Side-chain changes in a minibinder modelled against a WbqC family protein

Target, a WbqC family protein from a Vulcanimicrobiota bacterium: MKTVVIMQPQLFPWRGLFEQIRLADEFVHLDDAQFQKGGFTNRVQIKTAAGSQWLTAPVLRDGLPPIADCELDYKTPWREKHLRTLRNAYARAPFLNPMIALVERVYAERPRTIAQLDIAGIESVCDFLGLRPRFSRASATPARGKSTARVAELLRAHGATRYVTGLGALNYLDEPSLAAEGVRVEVMAYRRTPYPQLHGVFDPHVSVLDLIANAGPQSAAFLDSEAVPWGRAVRPEASAC

Starting binder, 74 residues: MTDKEFEELIVEVHRLIAWGFSLEKVVEVYKKMSEEDRKRLYNELKKQQKDGSLGLDEGEFKRFIKKLVEKSQQ

A model of the two together, with the target as the first chain:
Amino acid sequence: MKTVVIMQPQLFPWRGLFEQIRLADEFVHLDDAQFQKGGFTNRVQIKTAAGSQWLTAPVLRDGLPPIADCELDYKTPWREKHLRTLRNAYARAPFLNPMIALVERVYAERPRTIAQLDIAGIESVCDFLGLRPRFSRASATPARGKSTARVAELLRAHGATRYVTGLGALNYLDEPSLAAEGVRVEVMAYRRTPYPQLHGVFDPHVSVLDLIANAGPQSAAFLDSEAVPWGRAVRPEASAC
Amino acid sequence: MTDKEFEELIVEVHRLIAWGFSLEKVVEVYKKMSEEDRKRLYNELKKQQKDGSLGLDEGEFKRFIKKLVEKSQQ
């Protein structure tokens, strides 16, 4: 049984990505996916006293290149701005310093591309959380297909028998085609378990940096979501919150 | 709807595609949208599908739109 998780690079994404990674034997960074201008490739929300706020890493792009080819724009000091914003937003968080140190180490590498930044961030957070899958990059495997066909190629190349995907896949994934290739598809059932969080009403969908700042060494205890078989996920409980 | 509200909806659609949350929010907004705003949303999402930024192939996109419409009619 080999569990593979595949997800495109994202800037310090929410806890749910790391809950998926916790279930993986191998995690494939889908860095040959295209930049998502309305998505989370180069930005993430954090929580502040004034509400949620975007942290955005500016990029140099002509059109929508693959994430692996999208260069960061260092004309402005966005790394220093991010760190100031994080220090201010999480000033009263008990583990501000470990969170800031993690971000500083990632930013000190001065990554050239958004993919390099996102991957370094994701792998550094995994290290902090004690998550140790085998990492690889999709761009190292020659591509012939996109979307579900690309996922199937990667699952085949990695010898996967189980694919754990995000809950959003219920709205679009061609699961029968993956099942026909002998891959059991499972879907994350996110619990959104609250942790001590600054700034009032709990928001489960902000950056994982929020979790780290507030829970520090205890952060991994809040990665408690499981995956369920695709067929069960199609019919969720009527009383589920 | 305003351009700001539309941009926020696009963010929620991306969250829905990637992570599966915000379905109820997206459906409730969709139910209240005018036919003109629904066409605007479809055109923008189709544009993002075609240029690859939505992350869905054509079959996946059709399934996503179908599910959104079906949920909005419940």

The site included target W14, F40, W54 and Y172, loops around Q36 and S147, and a helical stretch around G168 and N171. The binder met it mainly through helices 1 and 4 and nearby loops. All structures and binding outcomes here were computed, not measured. Each step was compared with the template, the best design up to that point.

Step 1 changed W to F at position 19 and E to S at position 60. With this variant, binding was expected to decrease. Binder W19 had rested against target M7, Q10, W14 and L17, while binder E60 had hydrogen-bonded to target T148 and lain against Y172. The variant could not be placed reliably. Both side chains shrank and may have lost contact, but their effects were not separable.

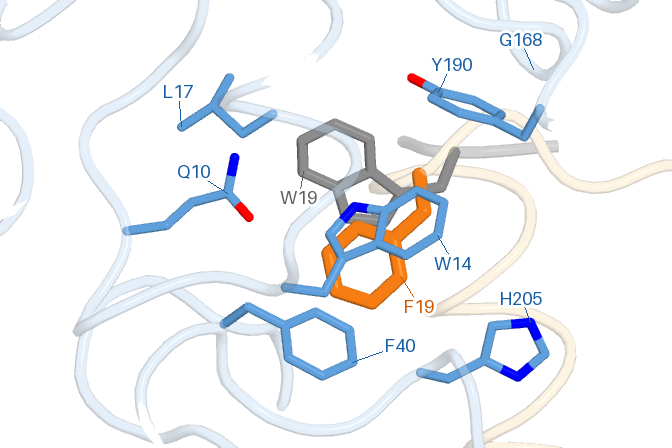
W to F at position 19 near target Q10, W14 and L17, with the old side chain gray, the new one orange and target residues blue. These views use one predicted model apiece and draw its polar contacts as dashes; the description keeps to bonds found in a majority of the models.

Step 2 changed V to A at position 11 and R to H at position 63, making predicted binding much weaker. In the template, V11 of helix 1 touched target W54, and R63 of helix 4 hydrogen-bonded to the target Y172 backbone and leaned on D174. No dependable complex emerged. Either shorter side chain may have fallen short of its partners.

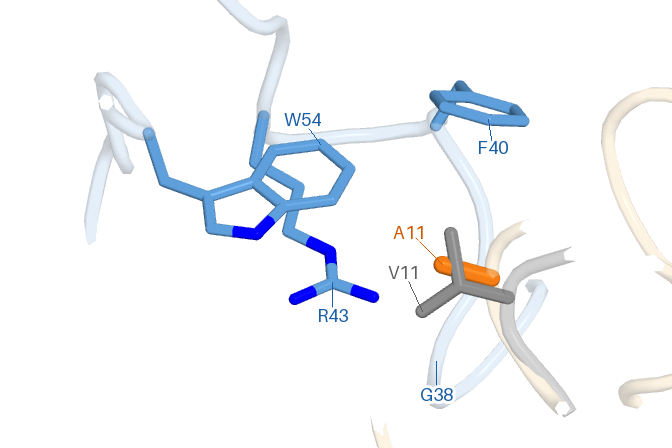
V to A at position 11 near target F40, R43 and W54.

Step 3 changed K to R at position 47, which in silico left affinity about the same. Neither residue at this helix 3 position touched the target consistently, and the charge was conserved. Binder H14 gained a hydrogen bond to the target K37 backbone without evident benefit. The template was retained.

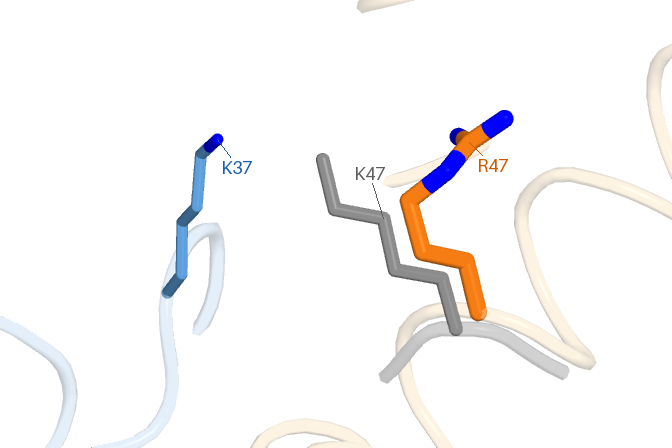
K to R at position 47, with target K37.

In step 4, with L to A at position 54, predicted binding suffered. This binder loop residue had hydrogen-bonded through its backbone to target Q36, and the variant's placement was uncertain. Alanine offers the same backbone groups, so the contact alone did not explain the loss. Leucine may have supported the loop's shape.

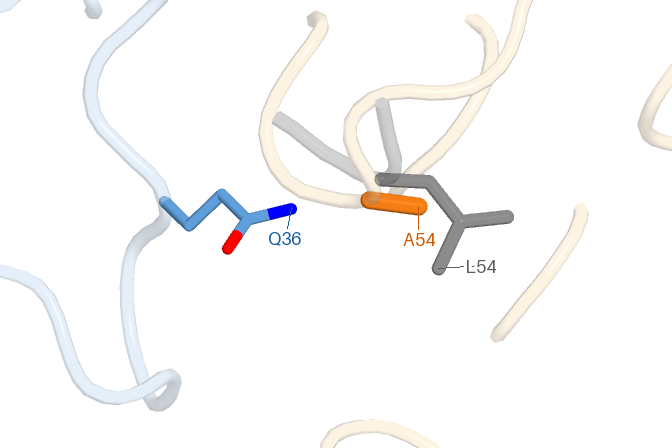
L to A at position 54 near target Q36.

As for step 5, F to M at position 21 with D to N at position 57, the binder was predicted to bind worse. In the binder's loops, F21 had lain against target W14 and H205, and D57 had met target S147 through a backbone hydrogen bond and close contact. The variant gave no trustworthy structure, leaving the costs of the lost ring and the lost charge unresolved.

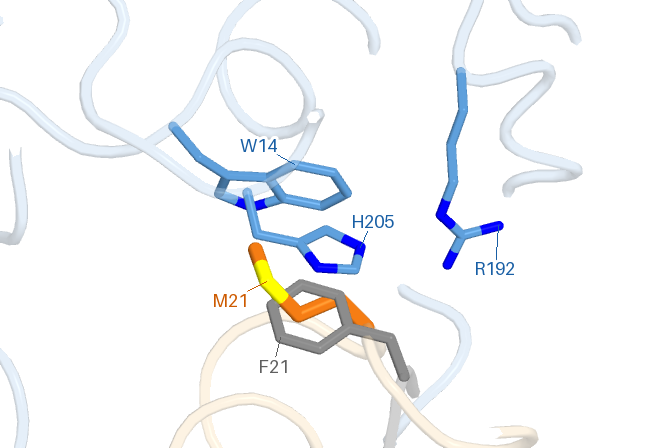
F to M at position 21 near target W14, R192 and H205.

Once K to W at position 67 was introduced in step 6, binding was expected to decrease. The flexible lysine on binder helix 4 had rested against target N171. No reliable arrangement was found with tryptophan, whose rigid bulk may have suited this polar spot poorly.

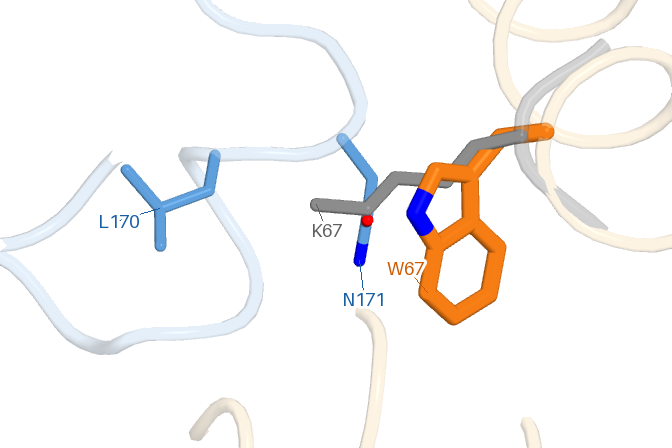
K to W at position 67 near target L170 and N171.

Step 7, S to Q at position 53, made little difference to predicted binding. The longer loop residue touched target K37 instead of L64, while binder R63 lost contact with target D174. The position apparently tolerated either polar side chain, and serine stayed.

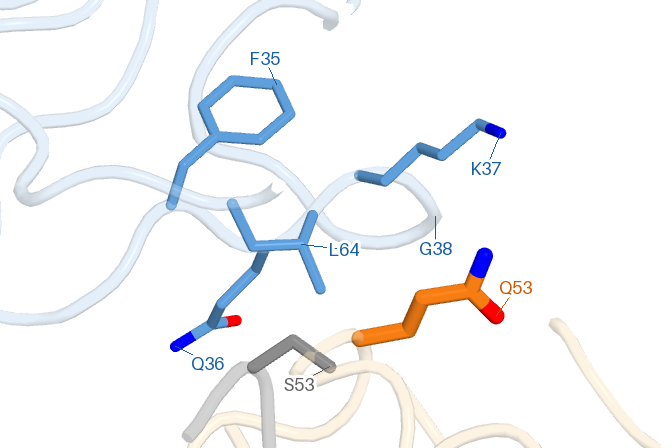
S to Q at position 53 near target K37 and L64.

Step 8 changed V to T at position 11, which in silico did not appreciably alter affinity. Threonine, similar to valine in shape, kept the contact with target W54, reached F40 and hydrogen-bonded to R43. The cost of shielding its hydroxyl from water may have offset these gains. Valine was kept.

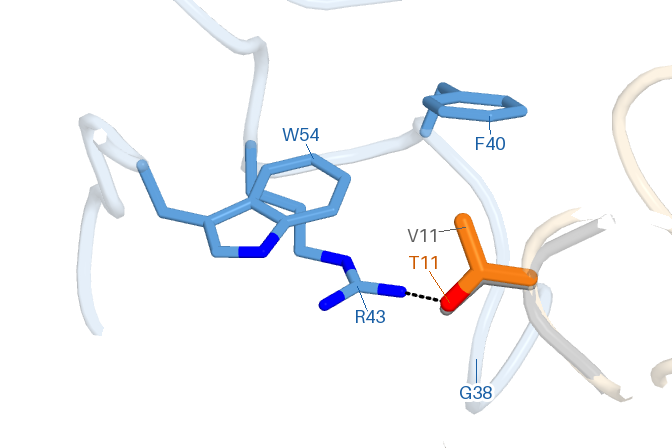
V to T at position 11 near target F40, R43 and W54.

In step 9, with L to Y at position 56 and D to V at position 57, predicted binding was essentially unaffected. Binder L56 had lain against target Y172, whereas tyrosine only grazed N171, and valine gave up the contacts of D57 with target S147. The binder moved: its A18 and W19 reached target F40, and its G20 formed a backbone hydrogen bond with target L167. Meanwhile binder I17 left target Y172, and binder W19 left target M7. Gains and losses seemed to cancel, and the template stood.

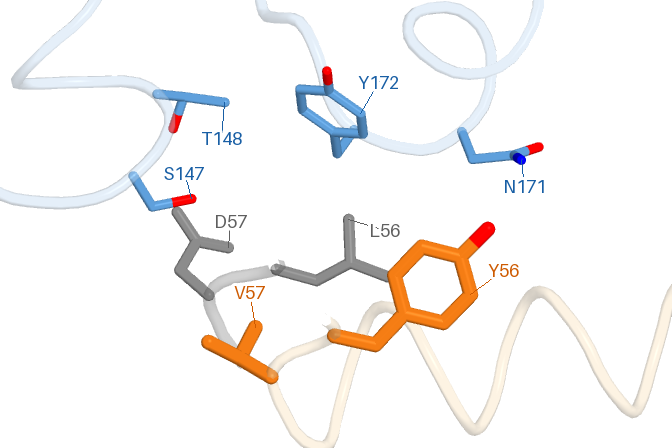
L to Y at position 56 and D to V at position 57 near target S147, N171 and Y172.

As for step 10, E to Y at position 60, the binder was predicted to bind about as well as before. Tyrosine stayed against target Y172 and hydrogen-bonded to its backbone instead of to T148. Binder W19 exchanged target M7 for F40, and binder I17 lost its contacts with target Y172. An acid was evidently not essential here, although glutamate remained in the template.

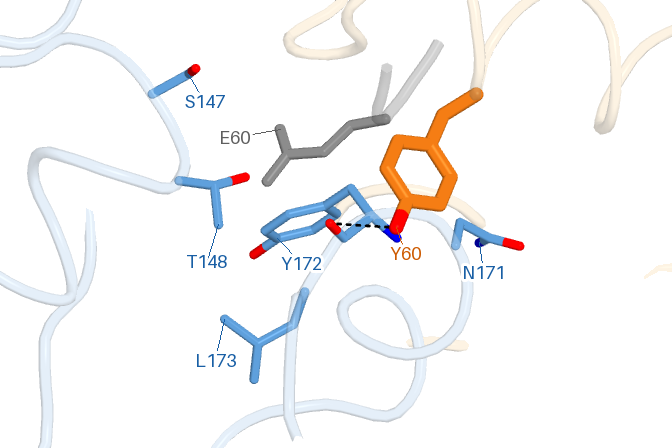
E to Y at position 60 near target T148 and Y172.

With F to E at position 21 in step 11, binding was expected to increase. Glutamate kept the ring's contacts with target W14 and H205, touched Y190, and added a salt bridge with R192 and a hydrogen bond to H205. Its carboxylate probably satisfied polar groups that phenylalanine could not. Binder R15 also reached target H205, and binder E60 hydrogen-bonded to target S147, although binder I17 and L54 lost their backbone bonds to target Y172 and Q36, respectively. This variant became the template.

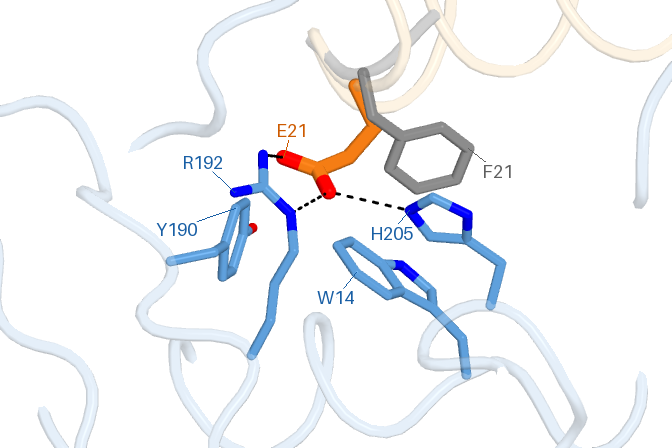
F to E at position 21 near target W14, Y190, R192 and H205.

Step 12 changed L to V at position 16 and A to H at position 18, making predicted binding much stronger. Both original helix 1 residues had only brushed target G168, with L16 also grazing target N171. Valine settled against target G168, while histidine hydrogen-bonded to target Q8, bonded through its backbone to Q10 and lay against Q36. Binder G20 gained backbone bonds with target L167 and G168, and binder I17 regained its bond to target Y172. A smaller residue may have allowed a closer approach while histidine engaged the glutamines, but neither change was tested alone. Both were carried forward.

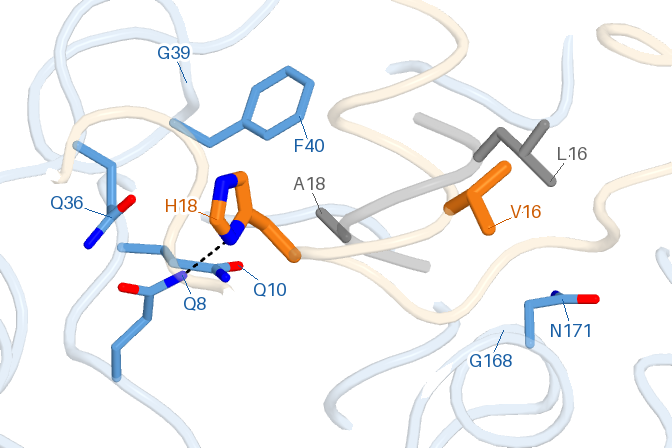
L to V at position 16 and A to H at position 18 near target Q8, Q10, Q36 and G168.

Step 13 changed L to V at position 54 and G to K at position 55, which in silico lowered affinity sharply. Both original loop residues had lightly touched target Q36. Valine made no lasting contact, and lysine lay against target Y172. Binder V16 lost target G168, and binder H18 lost its bonds to target Q8 and Q10. Shortening the leucine or replacing the flexible glycine may have reshaped the loop and disturbed helix 1.

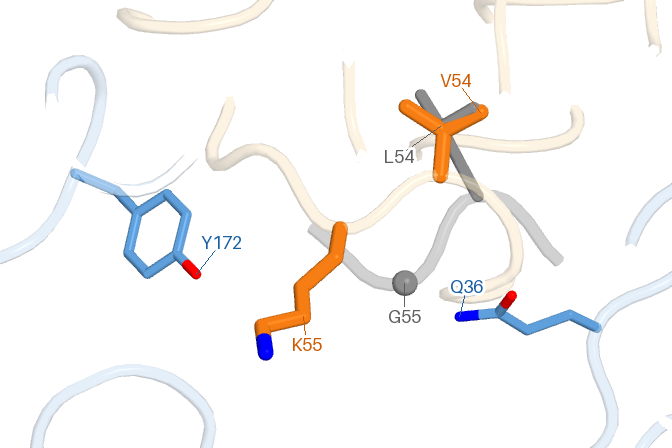
L to V at position 54 and G to K at position 55 near target Q36 and Y172.

In step 14, with H to F at position 14, predicted binding improved. Both rings on binder helix 1 lay against target G38, G39 and F40, so the contacts did not explain the gain. A nonpolar ring may have better suited the flat glycine surface and neighboring phenylalanine. The change entered the template.

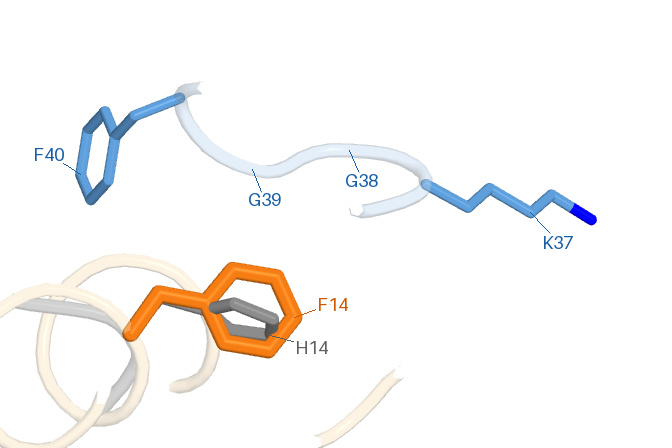
H to F at position 14 near target G38, G39 and F40.

As for step 15, E to R at position 21, the binder was predicted to bind far worse. Glutamate had paired with target R192 and hydrogen-bonded to H205. The arginine variant could not be positioned with confidence, plausibly because it brought a positive charge toward target R192.

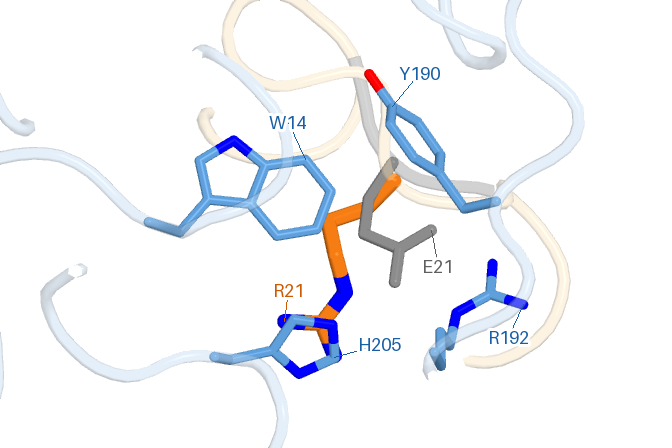
E to R at position 21, laid onto the earlier design's pose, near target R192 and H205.

Once E to F at position 21 was made in step 16, binding was expected to decrease steeply. The ring kept the contacts with target W14 and H205 and the backbone bond with G168, but lost the salt bridge and side-chain hydrogen bond. Binder I17 gained contact with target Y172, but binder R15 and W19 left target H205, and binder H18 lost its bond to target Q10. Filling the space was apparently no substitute for the carboxylate.

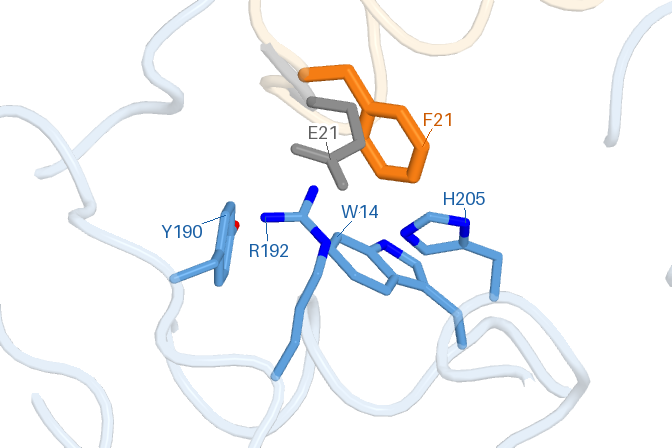
E to F at position 21 near target W14, R192 and H205.

Step 17, R to I at position 15, made no real difference to predicted binding. Isoleucine kept the contacts with target F40 and H205 but lost the hydrogen bond to Q45, suggesting that arginine's hydrocarbon portion did much of the work. Binder W19 gained a backbone bond to target W14 and contact with V44, and binder S22 reached target L167, perhaps compensating. Arginine was retained.

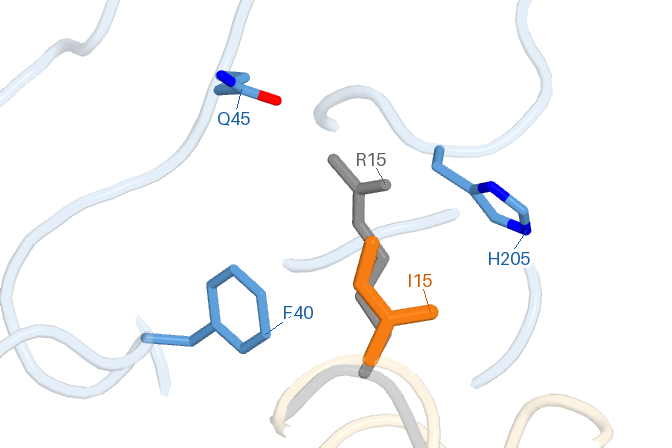
R to I at position 15 near target F40, Q45 and H205.

Step 18 changed F to N at position 64, which in silico lowered affinity greatly. Binder F64 on helix 4 had rested against target N171 and Y172, sharing a backbone hydrogen bond with N171. Asparagine held no stable contact, and the binder repositioned. Binder R15 left target F40, and binder H18 lost its bonds to target Q10 and Q36. New contacts, including a salt bridge from binder E7 to target R43, did not compensate. The large ring had probably anchored helix 4.

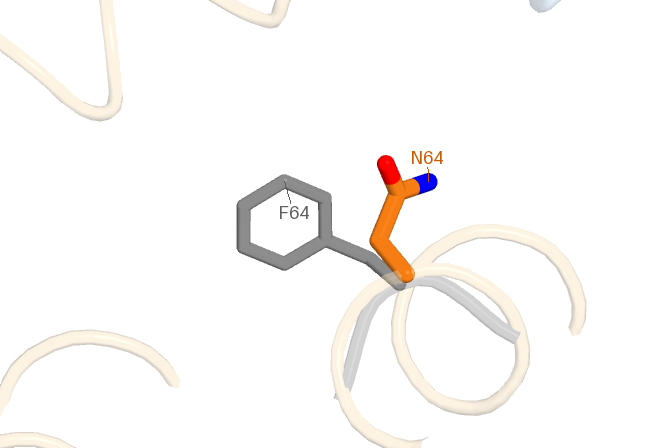
F to N at position 64, with the old binder laid onto the new pose and no target residue close enough to draw.

The best design came from step 14 and carried F14, V16, H18 and E21. Its modelled interface was confident, and its predicted binding far exceeded that of the starting binder.

Final binder: MTDKEFEELIVEVFRVIHWGESLEKVVEVYKKMSEEDRKRLYNELKKQQKDGSLGLDEGEFKRFIKKLVEKSQQ

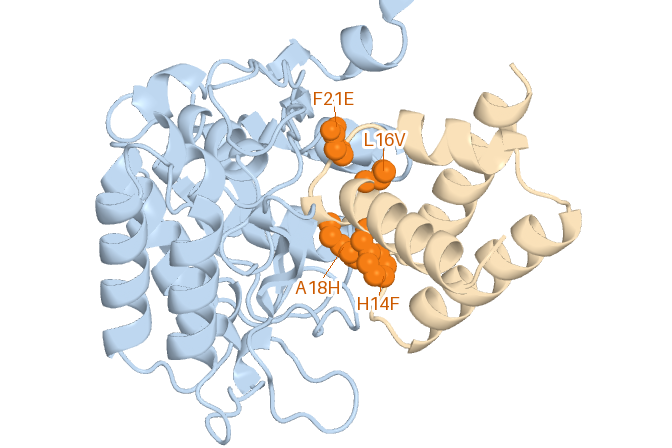
The whole final complex, with the target pale blue, the binder pale orange and side chains that differ from the start as orange spheres.

Overall, the predictions favored an acid at binder position 21 facing target R192 and H205, a nonpolar ring at 14 over target G38 to F40, and phenylalanine at 64 against target N171 and Y172. They favored V16 and H18 as a pair, with histidine among the target's glutamines. Binder W19 contacted target Q10, W14, F40 and H205, while binder G20 bonded to the backbone of target L167 and G168. Binder positions 11, 15, 47, 53 and 60 each tolerated an alternative, as did 56 and 57 together. The predictions disfavored arginine or phenylalanine at 21, asparagine at 64, tryptophan at 67 and alanine at 54, as well as the paired changes at 19 and 60, 11 and 63, 21 and 57, and 54 and 55.